Researcher: The target is an archaeal flavoprotein: MTRKSTPHVVALCGSLRDESRTNVALESLLATARETGATTELVDLRSYELPSLHAVESEPPDADRLRATIADADSVALGTPNYHGSYAGSLKNALDYCRREEFAGTTVGLLEVAGGEFPGSAIDHLRTVSRTLHAWPLPTDLPSRTPTRRLPTRESPTKRSLNGFASSAATSSRTPAWRPIPRRSLEADD

The starting minibinder is: MTAEEIIEILRRKARYLPEDRERLEEMVAEVKDDPDFDHYVRAFYILFMGLAQPLKEFYGEDVDQ

A model of the two together, with the target as the first chain:
Amino acid sequence: MTRKSTPHVVALCGSLRDESRTNVALESLLATARETGATTELVDLRSYELPSLHAVESEPPDADRLRATIADADSVALGTPNYHGSYAGSLKNALDYCRREEFAGTTVGLLEVAGGEFPGSAIDHLRTVSRTLHAWPLPTDLPSRTPTRRLPTRESPTKRSLNGFASSAATSSRTPAWRPIPRRSLEADD
Amino acid sequence: MTAEEIIEILRRKARYLPEDRERLEEMVAEVKDDPDFDHYVRAFYILFMGLAQPLKEFYGEDVDQ
């Protein structure tokens, strides 16, 4: 099979939340992919109109757009929060519109962004879906741990942790400043 | 960078998540005889490096091996 010389990486963000941490994490993934020499695309499902599969008579145009985007990818990152031990329903619905034709031979990265403990169960479920679609899920996952900015309890400074942590802590209560997430998809309900 | 060098980088990183070593070797064995082996290995590497970035930016530290 002849492939393009430049890999193309697509990320699907399963979170529909405003200021999604999953979206921000996927944007960081794609930035690194570009630095490593890939072209990239973020699929923000907030901008897609995908009714539940089979809820309407004809397939929506955005289903065709999603499938074409995935088919063009050499690698796909699937990012999700953990909802009740699984991945987001919006991501499931998007994947329900995809077929083996789009995913076969594609490498897949799995990213779970969750607060608290690392359950990993959403990753396990997505790994099964990826294999059923004949994709190659990467064995290395990045389950989100509770963000540990070295949450201080009254500790004395240490060189390593406080140099990075103190700067990050000053911005910890905000959306990451480097990439404010536009609210454009939420205005569709306005 | 050769495909073999990339696989060694991935093997070192896989020890951070112990079960990933077995999964990496299974995937390598599945594709090692494919004519597009180098392309698949590069796609794995790019995705793996991208997956590591959120830990650095959101949790404040590189993940040690």

Modeller: All structures and effects discussed here come from computation rather than from experiment.

Researcher: What does L47D do to the binder?

Modeller: L47, on helix 3, nestles among target L29, S75, A77, T107, V108, G109 and L138. The mutation is predicted to be damaging, so the starting design remains our template. No reliable binding pose emerges, probably because a charged side chain is costly to bury in this largely nonpolar pocket.

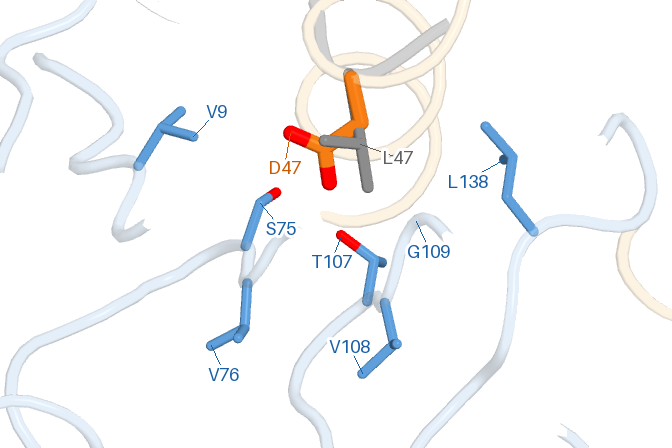
L47D near target S75, T107 and L138, with the old side chain gray, the new one orange and target residues blue. Here and below, any dashes link polar atoms that lie close in one sampled model; the description keeps to bonds found in a majority of the models.

Researcher: And L47Y, in the same pocket?

Modeller: It comes out behind the template in the prediction, with its placement uncertain. Tyrosine is bulkier than leucine and carries a hydroxyl, so the pocket may select for size as well as hydrophobicity.

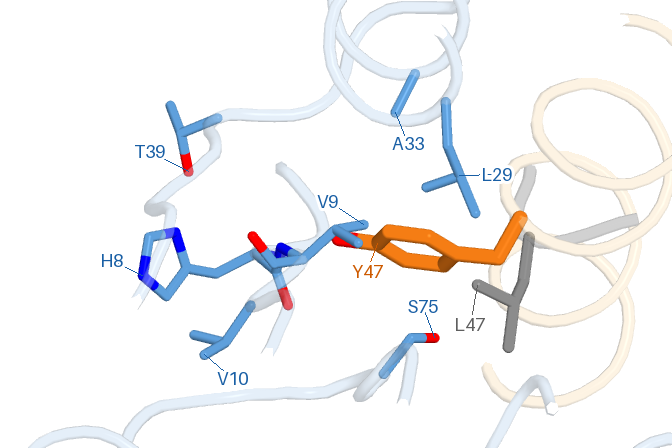
L47Y with target V9, L29, A33 and S75.

Researcher: What about Y45Q together with A52Y?

Modeller: Both lie on helix 3, where Y45 rests against target T36 and A52 grazes target L142. Predicted binding is reduced, and the complex cannot be modelled with confidence. Lost aromatic packing at 45 or crowding at 52 could be responsible, but this design cannot separate them.

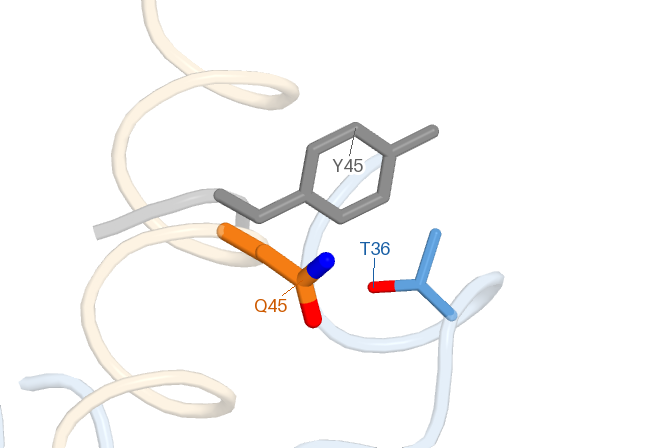
Y45Q beside target T36.

Researcher: How does D20M fare?

Modeller: D20, on helix 2, touches target P139 and hydrogen-bonds to target T140. The mutation is predicted to be neutral, and the template stays. Methionine keeps only the P139 contact, while the binder shifts and its R23 moves away from target R127 and R131. Less charge repulsion may offset the lost hydrogen bond.

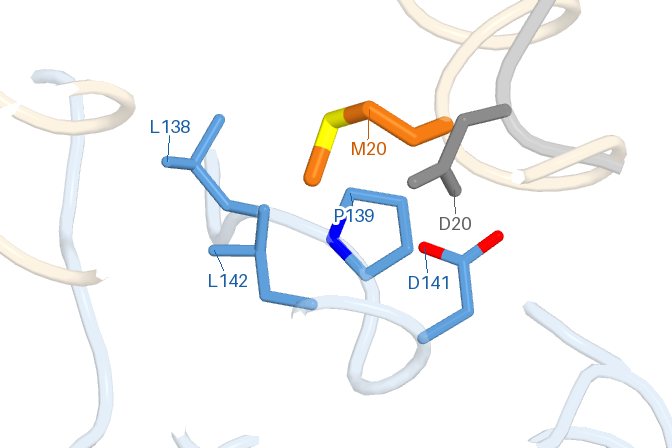
D20M with target L138, P139, D141 and L142.

Researcher: What happens with E61I?

Modeller: E61 sits in a binder loop and has no lasting contact with the target. The predicted effect is positive, and this design becomes the template. Isoleucine reaches target P143, plausibly adding nonpolar packing against the proline ring. Meanwhile binder L51 trades target L142 for L111, and binder Y59 trades target T146 for F118.

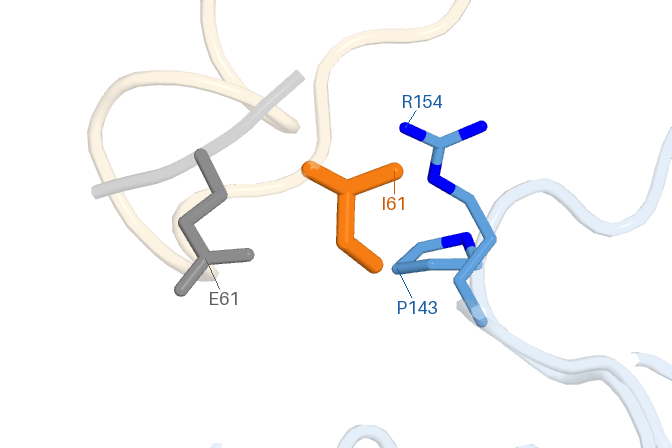
E61I with target P143 and R154.

Researcher: And I46L?

Modeller: I46, on helix 3, fits against target P7, A33, T36 and A38. The mutation is predicted to be strongly deleterious. There is no dependable pose to inspect, but the two residues match in size and greasiness, which suggests that shape matters: leucine branches one carbon farther from the backbone.

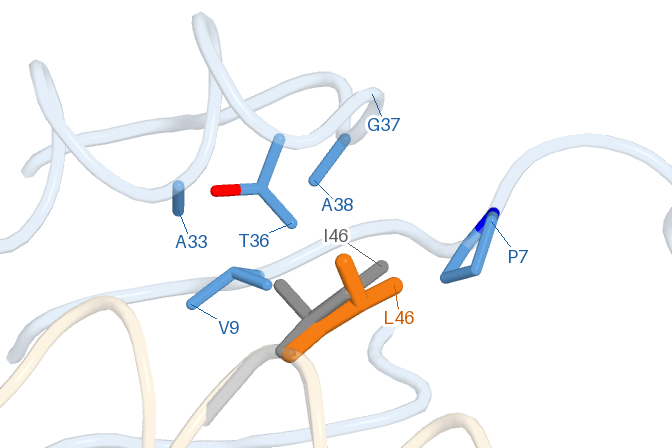
I46L among target P7, A33, T36 and A38.

Researcher: What does L17N do?

Modeller: L17, in a binder loop, leans on target R145. Predicted binding is essentially unchanged, so the template keeps leucine. Asparagine hydrogen-bonds to target D141 instead, apparently exchanging one contact for another of similar worth.

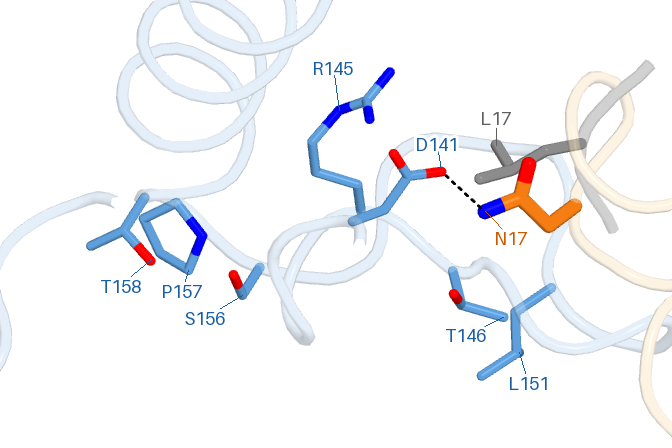
L17N with target D141 and R145.

Researcher: What if L24R is combined with L55K?

Modeller: L24, on helix 2, only brushes target P139, while L55, on helix 3, lies against target L142 and P143. The pair comes out far behind in the prediction, without a well-defined pose. Placing positive charges beside these nonpolar residues is a likely cause, though neither mutation can be blamed individually.

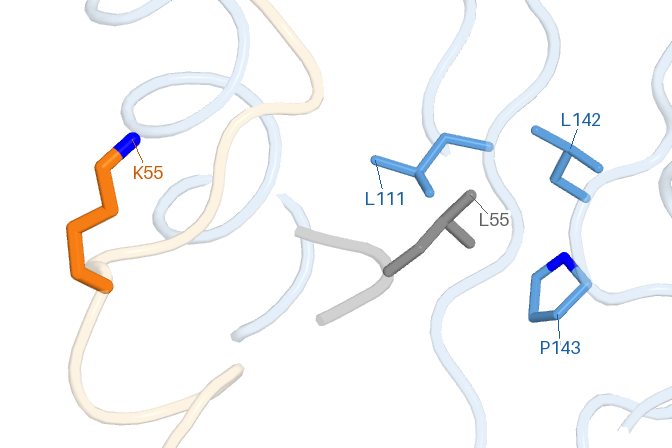
L55K with target L111, L142 and P143.

Researcher: How about R23Y?

Modeller: R23, on helix 2, touches target R127 and P139, with its positive charge close to those of target R127 and R131. The predicted effect is negative. Tyrosine contacts target R131 and P137, the binder shifts, and its M27 loses target P139. Accommodating the large ring may cost more than removing the repulsion gains.

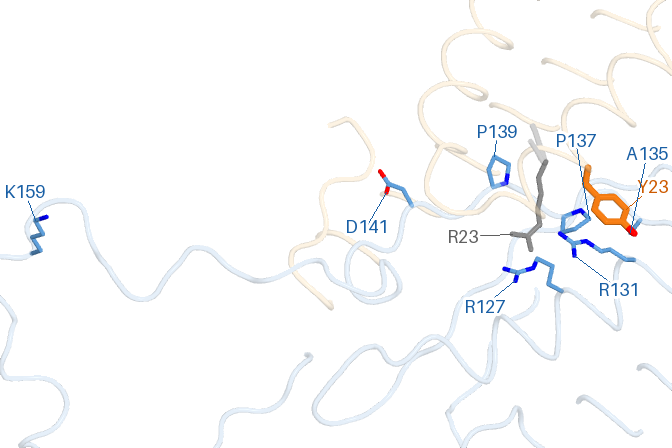
R23Y with target R127, R131, P137 and P139.

Researcher: Back at binder position 46, what about I46V?

Modeller: This shortens the isoleucine that meets target P7, A33, T36 and A38. It is predicted to be tolerated, with no clear gain, so the template stands. Valine gives up A33 but keeps the others. Like isoleucine and unlike leucine, it branches at the beta carbon, which may be the shape this site prefers.

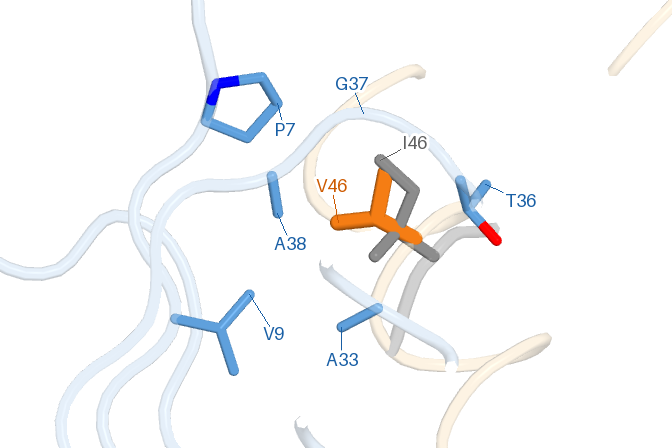
I46V among target P7, A33, T36 and A38.

Researcher: And R23W with D62E?

Modeller: Binder R23 again starts beside target R127, R131 and P139, while D62, in a binder loop, makes no persistent contact. Together the mutations are predicted to be deleterious. Tryptophan lies along target P137, L138 and P139, and binder E62 remains unengaged. As with tyrosine, the pose moves and binder M27 loses target P139. That points toward bulk at 23, although a contribution from D62E cannot be excluded.

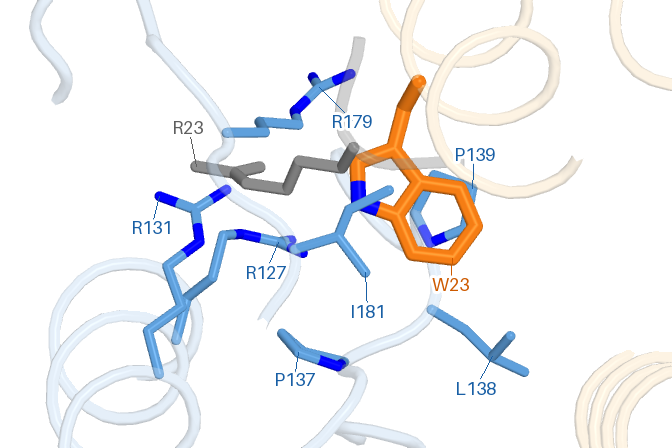
R23W with target R127, R131, P137, L138 and P139.

Researcher: What about R23T with I46V?

Modeller: These replace the arginine near target R127 and R131 and the isoleucine between target P7 and T36. Predicted binding is greatly improved, and both mutations enter the template. In a shifted pose, threonine touches target W136, P137 and L138 and hydrogen-bonds to the P137 backbone. Binder E19 gains a salt bridge to target R127, though it also approaches the like-charged target D141. Valine contacts target P7, T36 and A38.

Since I46V alone is neutral in the prediction, R23T probably supplies the gain. A small polar residue seems to remove the repulsion and reach the target backbone without the bulk of a ring.

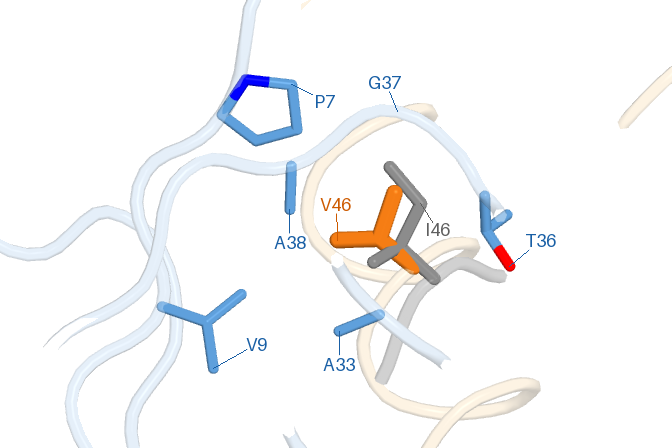
I46V in the paired design, with target P7, A33, T36 and A38.

Researcher: What does F44I do?

Modeller: F44, on helix 3, covers target T107 and L138. The mutation is predicted to be severely damaging. Isoleucine retains only T107, the binder repositions, and its E19 loses the salt bridge to target R127. The ring's reach may be needed to span both strand residues and hold the binder's orientation.

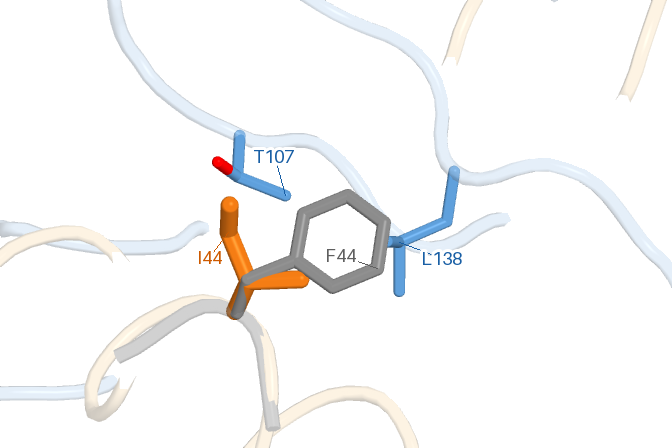
F44I beside target T107 and L138.

Researcher: And P54V?

Modeller: P54, within helix 3, meets target A25, L29 and L111. This design comes out ahead in the prediction and becomes the template. Valine has the same partners, so its own contacts do not explain the gain. It may make the helix more regular by restoring the backbone NH that proline lacks. Along that helix, V46 now reaches target A33 and Q53 settles against target T32.

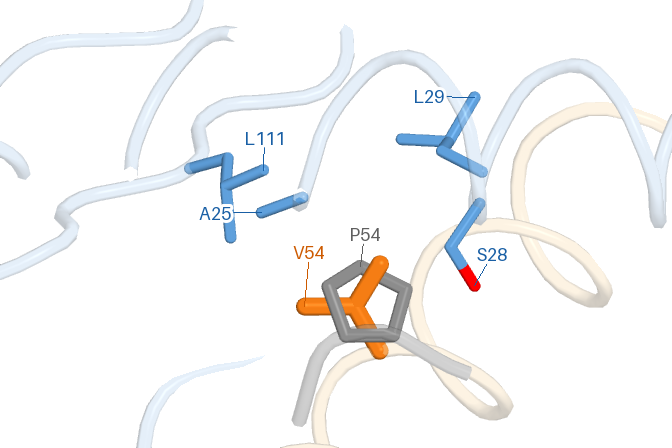
P54V with target A25, S28, L29 and L111.

Researcher: How does H39N fare?

Modeller: H39, early in helix 3, touches target P7 and hydrogen-bonds to target D74. The mutation is predicted to be neutral and is not carried forward. Asparagine keeps the D74 bond and adds one to target S5, perhaps compensating for the lost P7 contact.

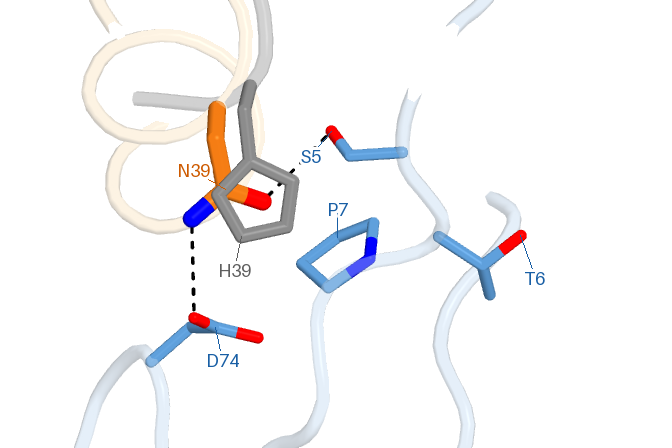
H39N with target S5, P7 and D74.

Researcher: Which design is best overall?

Modeller: The one carrying R23T, I46V, P54V and E61I, which comes out far ahead of the start in the prediction: MTAEEIIEILRRKARYLPEDRETLEEMVAEVKDDPDFDHYVRAFYVLFMGLAQVLKEFYGIDVDQ

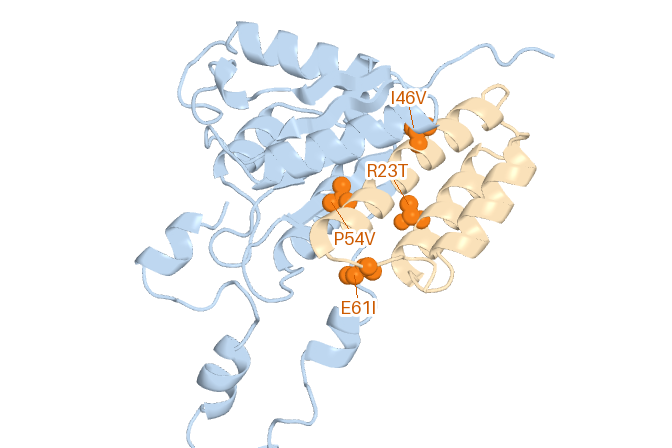
The final complex, with the target pale blue, the binder pale orange and the side chains that differ from the start as orange spheres.

Researcher: So what does this target want from a binder?

Modeller: The predictions favor a closely fitted nonpolar face on helix 3: phenylalanine at 44 across target T107 and L138, beta-branched valine or isoleucine at 46, and leucine at 47 in the pocket against the target's strands. They also prefer valine to proline at binder position 54, and isoleucine to glutamate at 61, near target L142 and P143.

On helix 2, they favor threonine at 23, bonded to the backbone of target P137, while binder M27 and V31 rest against target W136. Binder positions 17, 20 and 39 look more forgiving, with either histidine or asparagine at 39 bonding to target D74.

They argue against aspartate or tyrosine at binder position 47, leucine at 46, isoleucine at 44, and arginine or large rings at 23. The combinations L24R with L55K and Y45Q with A52Y are also disfavored, though that evidence applies only to each pair as a whole.